The target is an Xcc1710-like domain-containing protein from an uncultured bacterium, possibly a single domain of it.

Target sequence: MCPKCVIAAFPLNNLPHSCLHPCPMKLHSTSPTGLLAVTAYDATGIAVNGRRLERSFILTPQRLIEDWAPTSWQALCEADMAVLASLNCPVVLLGTGAQQHFPPPALLRPLMAQRVGVEVMDSFAACRTYNILVAEGRDVAAALILGA

The starting 94-residue minibinder: QKRPFFFFRYLLDYLNKKNGGDIKEIIKLRRKINKAFEKELDKYIDKIEKMSDKEIEKLLKKILKKTLDKYLGDDIDDKDLKKMYKNIFINLLF

The two are predicted to dock like this:
């Protein structure tokens, strides 16, 4: 729970869910057993085990992949999705930037063909969900688009 | 061939925000909701192949709202509901 956000806030563009997304946060900071976790974020970047990233990346409990570089959800291409399919993770959280945007279903086809569960959300919801799943011991990847 | 649908992870974020605190209880509740949703969806699985995309989405919204109302009460707003059933729909493609 973000302690600095007013949950009962407004019905418009800066609404209760925006408090969950752009709010600067320190997340539960104890990095268990050398696994990679999101430790903070704000509107411009995401920190993984204290290291700040300001461009798109893929995160698994074991790997940080920084050469995955879509600049927006509209820029996603088949090559980007093929990298996600190559991870051998049963679950991929696709963070599409500040808001949830569903890419064309055809782009998800490589993941679906490999029985990868894909879930689309804004990038900061993906950070929070990733940390929950890692804390449960689940094998998960977060593909996080920043800059849109 | 039918496979068990495993679940929309947006629900974990939603439950964590709403209830707070105990991640293990949040995961347990999500699993309960997921099992109930899958049981209801299974009644339609043979018919889904013959349904249009619009019909499938309407069905998913109906089942999801019924299931969430049972476990969470009657206060999930339509915006959050849509984020969830859209993800379910995408995972039913192929």
């Amino acid at each position: 729970m973000c302690p600095k956000c007013v949950i009962a806030a407004f019905p418009l563009n800066n609404l209760p869910h925006s408090c969950l997304h752009p709010c600067p946060m320190k997340l539960h900071s104890t990095s268990p057993t050398g696994l990679l976790a999101v430790t903070a974020y704000d509107a411009t970047g995401i920190a993984v085990n204290g290291r700040r990233l300001e461009r798109s990346f893929i995160l698994t409990p074991q790997r940080l992949i920084e050469d995955w570089a879509p600049t927006s959800w509209q820029a996603l291409c088949e090559a980007d999705m093929a990298v996600l399919a190559s991870l051998n993770c049963p679950v991929v959280l696709l963070g599409t930037g500040a808001q949830q945007h569903f890419p064309p279903p055809a782009l998800l086809r490589p993941l679906m063909a490999q029985r990868v569960g894909v879930e689309v959300m804004d990038s900061f919801a993906a950070c929070r969900t990733y940390n929950i799943l890692v804390a449960e011991g689940r094998d998960v990847a977060a593909a996080l688009i920043l800059g849109a | 061939q039918k496979r068990p649908f495993f679940f929309f992870r947006y629900l974990l974020d939603y439950l964590n925000k709403k209830n707070g605190g105990d991640i293990k209880e949040i995961i347990k509740l999500r699993r309960k909701i997921n099992k109930a949703f899958e049981k209801e969806l299974d009644k339609y699985i043979d018919k889904i192949e013959k349904m249009s995309d619009k019909e499938i989405e309407k069905l998913l919204k109906k089942i999801l709202k019924k299931t969430l109302d049972k476990y969470l009460g009657d206060d999930i707003d339509d915006k959050d509901l849509k984020k969830m059933y859209k993800n379910i729909f995408i995972n039913l493609l192929f």

The site spans the target's strands around Glu119, a helix bearing Arg128, Ile132 and Leu133, and a patch formed by Phe102, Pro105 and Met112. All structures and binding effects here are model predictions, and experiments might show otherwise. Mutations always refer to the binder, and the residues they contact belong to the target.

The first mutant is K17T/N87D/L93Q/F94Y. Binder Asn87 hydrogen-bonds to the backbone of target Val120, binder Leu93 and Phe94 rest on Pro105 and Met112 respectively, and Lys17 has no steady partner. The calculation strongly disfavors the set and finds no reliable pose. Aspartate may lose the backbone bond while bringing negative charge near Glu119, though any of the changes could contribute.

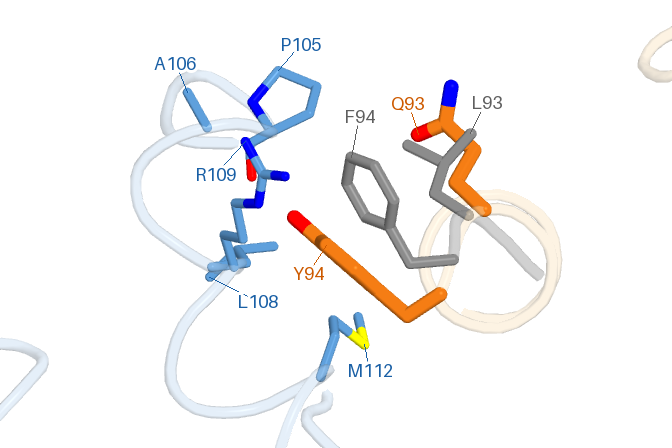
F94Y and L93Q laid onto the earlier pose near Pro105 and Met112, with old side chains gray, new ones orange and target residues blue. Throughout, dashed lines are the polar contacts of just the one model drawn; the text follows the consensus of the predictions, so the two can differ.

In R9L/N16D/K86Q/N91L, the arginine being replaced lies across target Val91, Leu93, Glu119, Thr129 and Leu133, close to Arg138. Binder Asn16 touches Ile132, Lys86 touches Phe102, and Asn91 bonds to the Val118 backbone. This mutant is strongly favored and becomes the running best. The pose shifts: Leu9 keeps a backbone hydrogen bond to Glu119, Leu91 meets Met112, and Phe94 gains Leu108, although Arg31 loses its salt bridge to Glu136. Removing a positive charge from a largely nonpolar patch beside Arg138 plausibly helps, but the four effects cannot be separated.

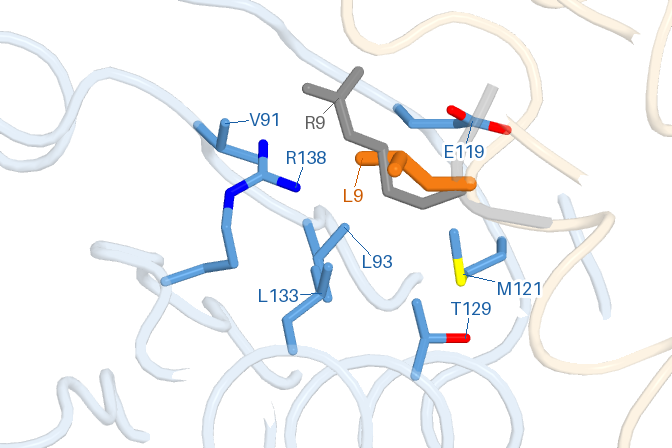
R9L among target Val91, Leu93, Glu119, Leu133 and Arg138.

L9T/R31Q alters that leucine, which contacts target Leu93, Glu119 and Leu133, along with an arginine that now lacks a steady partner. The pair is disfavored. Thr9 adds a hydrogen bond to Glu119 but touches Thr129 instead of Leu133, suggesting that the bond does not repay the lost hydrophobic cover.

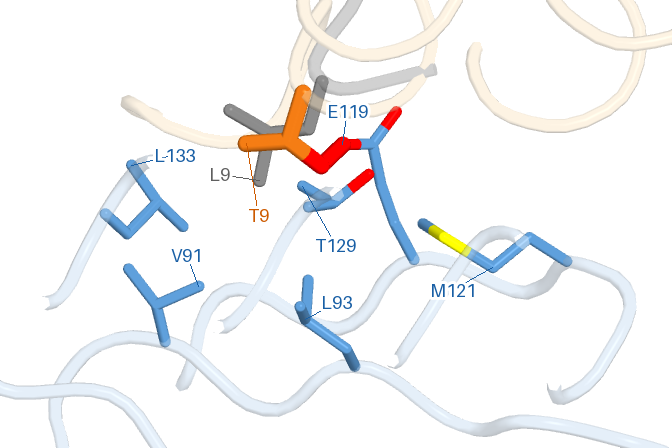
L9T with target Leu93, Glu119, Thr129 and Leu133.

Next comes L12M/L91F. Binder Leu12 sits against Ile132 and Leu133, and Leu91 against Met112. The result is heavily disfavored, with no dependable placement. Both replacements are hydrophobic, so shape may be the difficulty.

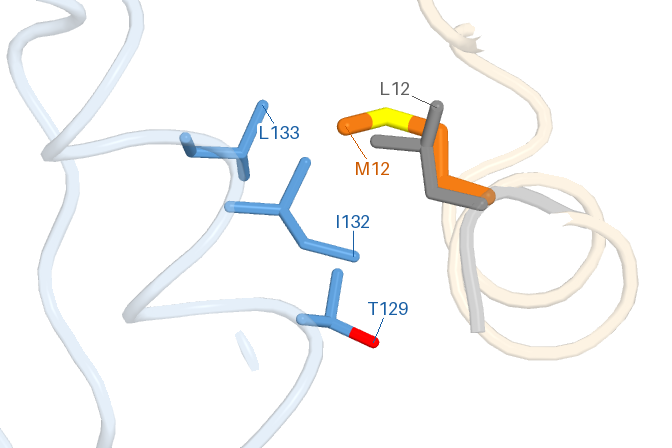
L12M overlaid on the earlier pose beside Thr129, Ile132 and Leu133.

F6L/L9I changes a loop phenylalanine with no lasting contact and the leucine lying on target Leu93 and Leu133. The calculation comes down firmly against it and cannot place the binder with confidence. Isoleucine branches close to the backbone, which might hinder the approach to Glu119, but F6L may share the blame.

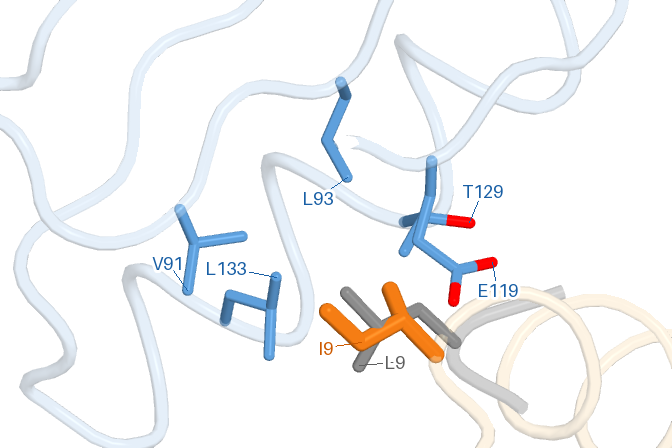
L9I near target Val91, Leu93, Glu119 and Leu133.

F6I/I27R replaces the same phenylalanine and Ile27, which leans on Glu136. It is disfavored by a wide margin. Arg27 touches Glu136 without forming a salt bridge, while the binder's C-terminal residues lose Pro105 and Leu108. Those distant losses hint at a disturbed fit.

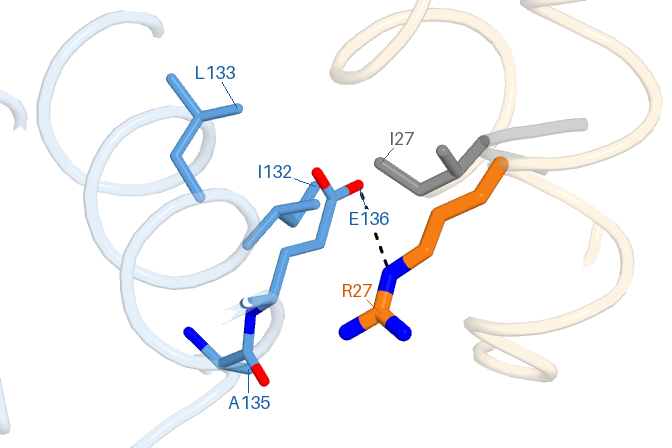
I27R beside Ile132, Leu133 and Glu136.

In P4Q/Q86S, binder Pro4 has no steady contact and Gln86 lies against Phe102. The calculation strongly disfavors this pair. Ser86 still reaches Phe102, and Asp13 loses its packing against Arg128, but these contacts do little to explain so large a drop.

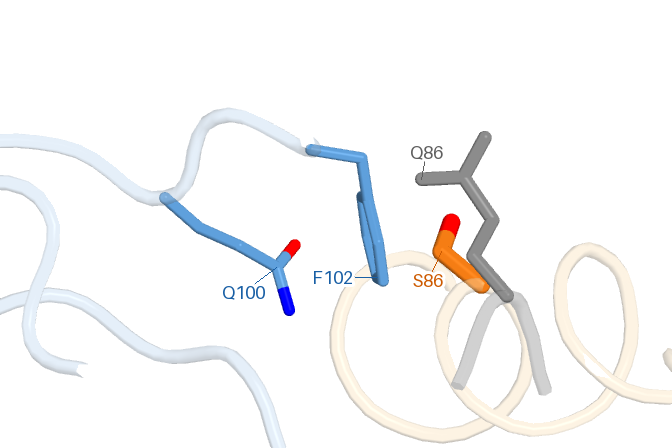
Q86S next to Gln100 and Phe102.

P4K/F8M pairs another change at Pro4 with one at Phe8, which only grazes Glu119. It is favored, and both mutations join the running best. Lys4 finds no partner and Met8 still just brushes Glu119, so the contacts leave the gain unexplained.

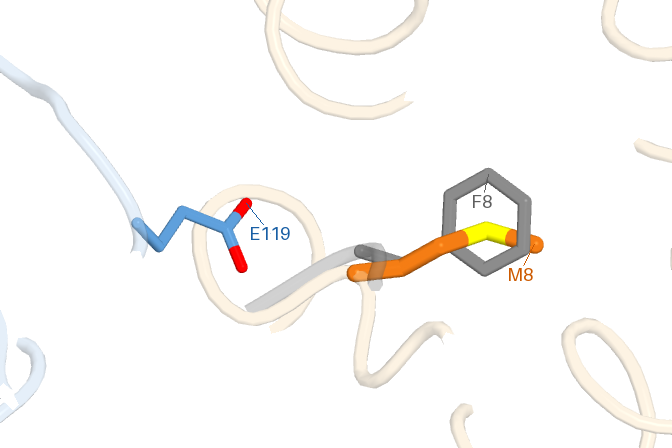
F8M beside Glu119.

L9A/K17I/K24D/F94V follows. Binder Leu9 now contacts target Leu93 and Glu119, Lys17 lies against the like-charged Arg128, Lys24 skims Glu136, and Phe94 covers Pro105, Leu108, Arg109 and Met112. The combination is sharply disfavored. Ala9 loses target Leu93, Val94 loses Leu108, and binder Leu93 leaves Pro105. Shrinking two hydrophobic side chains probably costs more than Phe7 recovers through new contacts with Val91, Leu133 and Arg138.

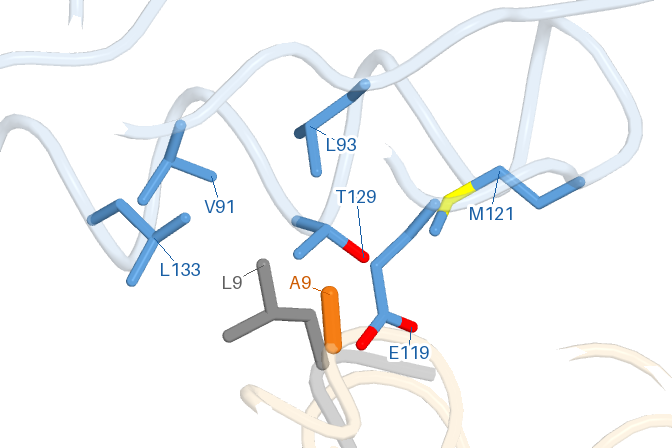
L9A with target Leu93, Glu119 and Leu133.

F7H/K24R/K83L/L91W changes Phe7 on Gly117, Lys24 at the edge of Glu136, Lys83 on Gln100 and Leu91 on Met112. Strongly disfavored, it yields no trustworthy pose. This is the second such result with an aromatic at binder position 91, so room there may be limited, though neither case isolates it.

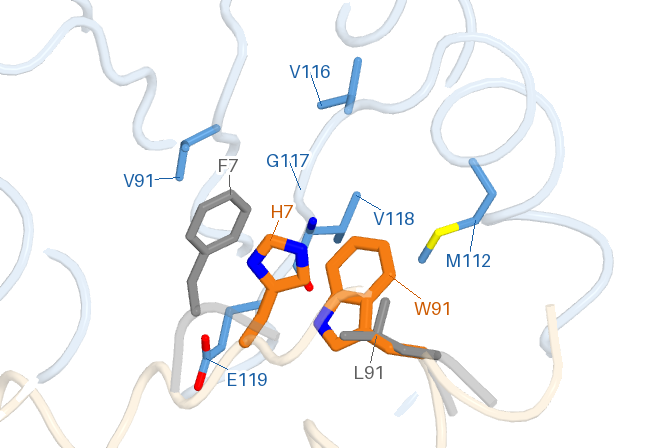
F7H and L91W superimposed on the earlier pose near Met112, Gly117 and Val118.

L9W/I23V/K24R/I27M combines a new residue over target Leu93 with changes to binder helix 2, where Ile23 touches His28 and Glu136, Lys24 grazes Glu136, and Ile27 meets Ile132 and Glu136. The calculation again disfavors the mutant heavily, leaving its placement uncertain. Tryptophan may be too bulky, or the altered helix may sit poorly.

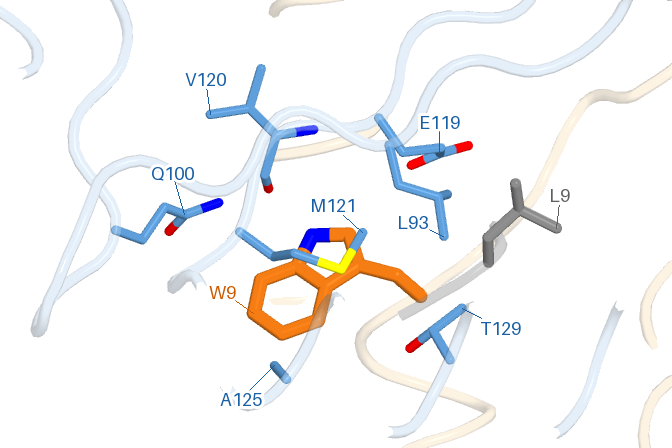
L9W near target Leu93, Glu119, Met121 and Thr129.

In D16Y/I48L, binder Asp16 hydrogen-bonds to His28 and touches Ile132, while Ile48 makes no steady contact. This pair is disfavored. Tyr16 keeps Ile132 and reaches the target's Leu12 but gives up His28, which suggests that the polar bond is worth more than the ring's packing.

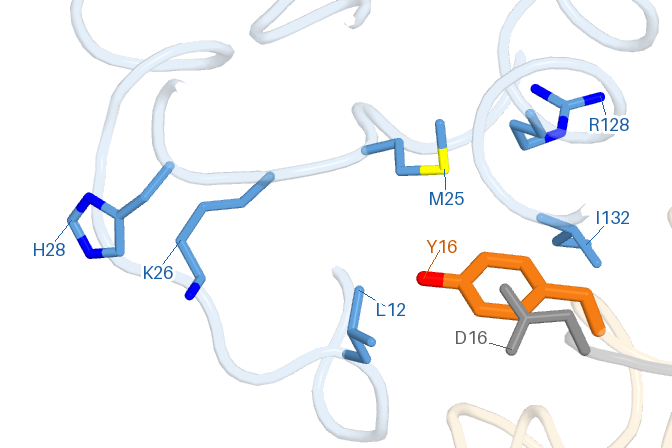
D16Y among target Leu12, His28 and Ile132.

L93E/F94N makes the binder's tail polar, replacing the leucine on Pro105 and the phenylalanine spread over Pro105, Leu108, Arg109 and Met112. The calculation disfavors it. Glu93 hardly reaches Pro105, and Asn94 makes only a hydrogen bond to Arg109. Uncovering this mostly hydrophobic patch is the likely cost.

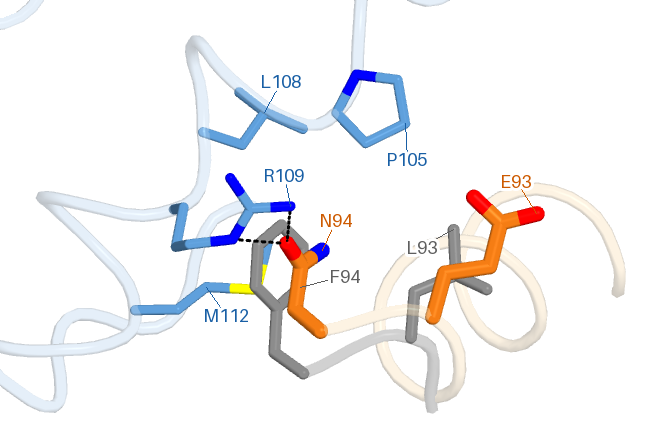
F94N and L93E facing Pro105, Leu108, Arg109 and Met112.

M8Y/N87R replaces Met8, in light contact with Glu119, and Asn87, which touches Phe102 and Glu119 and bonds to the Val120 backbone. It is greatly disfavored, and no convincing pose emerges. Mutants carrying either charge at position 87 have now fared badly, consistent with a need for a small neutral amide, although both had other changes.

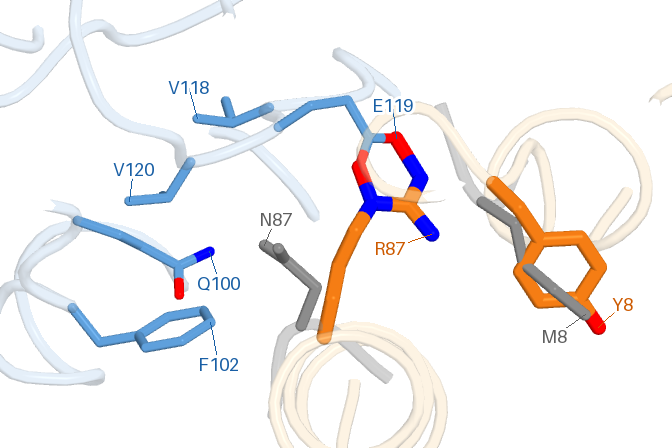
N87R and M8Y around Phe102, Glu119 and Val120.

L9H/D13E changes the leucine on target Leu93 and Glu119, plus Asp13, which touches Ala125 and forms a salt bridge with Arg128. The calculation weighs heavily against it. Glu13 keeps the bridge, but the pose shifts, His9 moves to Met121, and the backbone bonds from binder positions 9 and 10 to Glu119 disappear. Binder Leu12 also loses Leu133, so helix 1 appears to have slipped from its seat.

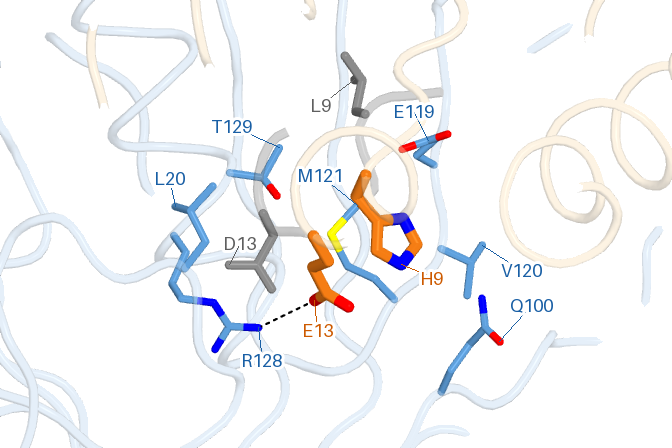
L9H and D13E near Glu119, Met121 and Arg128.

With I90M/L91Q, the residues replaced rest on Phe102 and Met112 respectively. This mutant is favored and takes over as the running best. Met90 keeps Phe102 and extends to Leu108, Gln91 only brushes Met112, Val118 and Glu119, and Lys17 gains Met25. Methionine's longer reach may explain the gain, and a large hydrophobic side chain seems unnecessary at binder position 91.

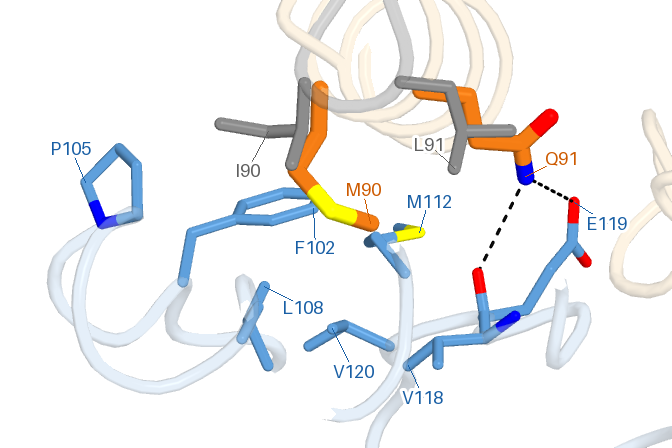
I90M and L91Q with Phe102, Leu108, Met112 and Val118.

F6A/L9F/L12Y/K17R alters Phe6, now on Val91, and Lys17, on Met25. It also replaces Leu9, on target Leu93, Glu119 and Leu133, and Leu12, on Ile132 and Leu133. The calculation is essentially indifferent, so the running best stands. Phe9 keeps its backbone bond and reaches Val91 and Arg138, and Tyr12 adds a hydrogen bond to Glu136, while Ala6 and Arg17 lose their packing. Gains and losses may cancel, but aromatic rings evidently can fit at binder positions 9 and 12.

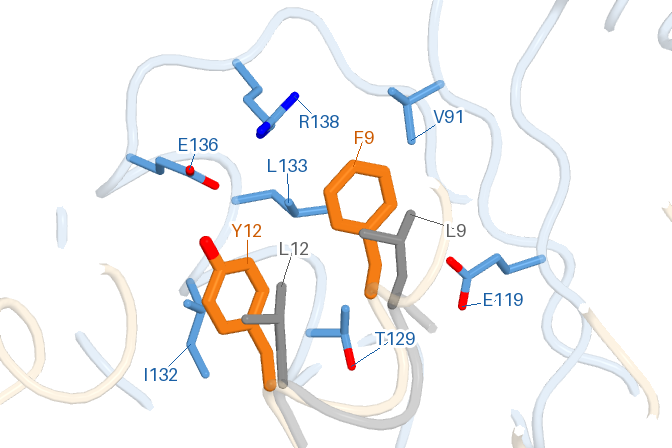
L9F and L12Y among Val91, Ile132, Leu133, Glu136 and Arg138.

Y10F/I27V trims Tyr10, which touches Met121 and bonds to Glu119 through the backbone, and Ile27, on Glu136. The mutant is neither favored nor disfavored and is not kept. Phe10 loses Met121 but retains the bond, and Val27 still meets Glu136, so the removed hydroxyl and methyl groups seem to matter little.

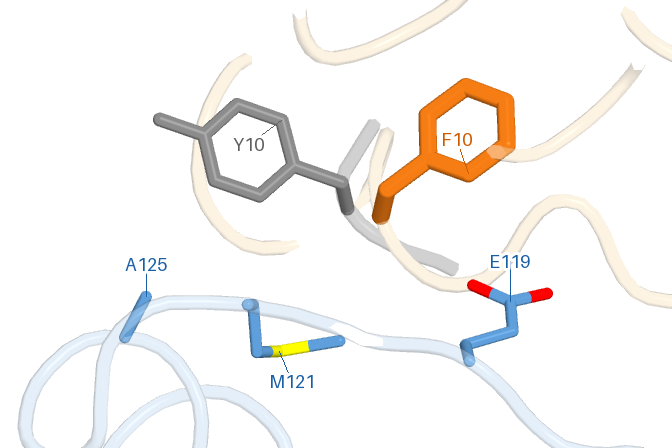
Y10F beside Glu119, Met121 and Ala125.

The best design overall is the I90M/L91Q mutant, which differs from the start by P4K/F8M/R9L/N16D/K86Q/I90M/N91Q. The calculation strongly favors it over the starting binder and predicts its interface with confidence.

Final sequence: QKRKFFFMLYLLDYLDKKNGGDIKEIIKLRRKINKAFEKELDKYIDKIEKMSDKEIEKLLKKILKKTLDKYLGDDIDDKDLKKMYQNIFMQLLF

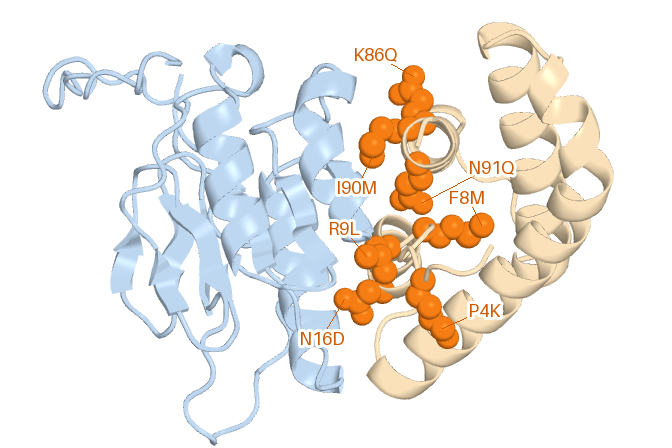
The final complex, with the target pale blue, the binder pale orange and side chains that differ from the start as orange spheres.

The predictions favor a binder whose residues 8 to 10 make backbone hydrogen bonds to target Glu119. Binder position 9 suits leucine, covering target Leu93 and Leu133, and position 12 needs similar hydrophobic cover for Ile132 and Leu133. Phenylalanine and tyrosine, respectively, are tolerated there within one combined mutant. Short acidic side chains at binder positions 13 and 16 pair with Arg128 and His28.

At the binder's other end, the predictions favor Asn87 bonding to the Val120 backbone, Met90 spanning Phe102 and Leu108, and a hydrophobic Leu93 and Phe94 over the patch from Pro105 to Met112. They argue against small, polar, beta-branched or very bulky residues at binder position 9, charges at 87, aromatics at 91 and a polar tail, though each warning rests on combined mutations. On this target, an extra hydrogen bond is not expected to make up for lost hydrophobic packing.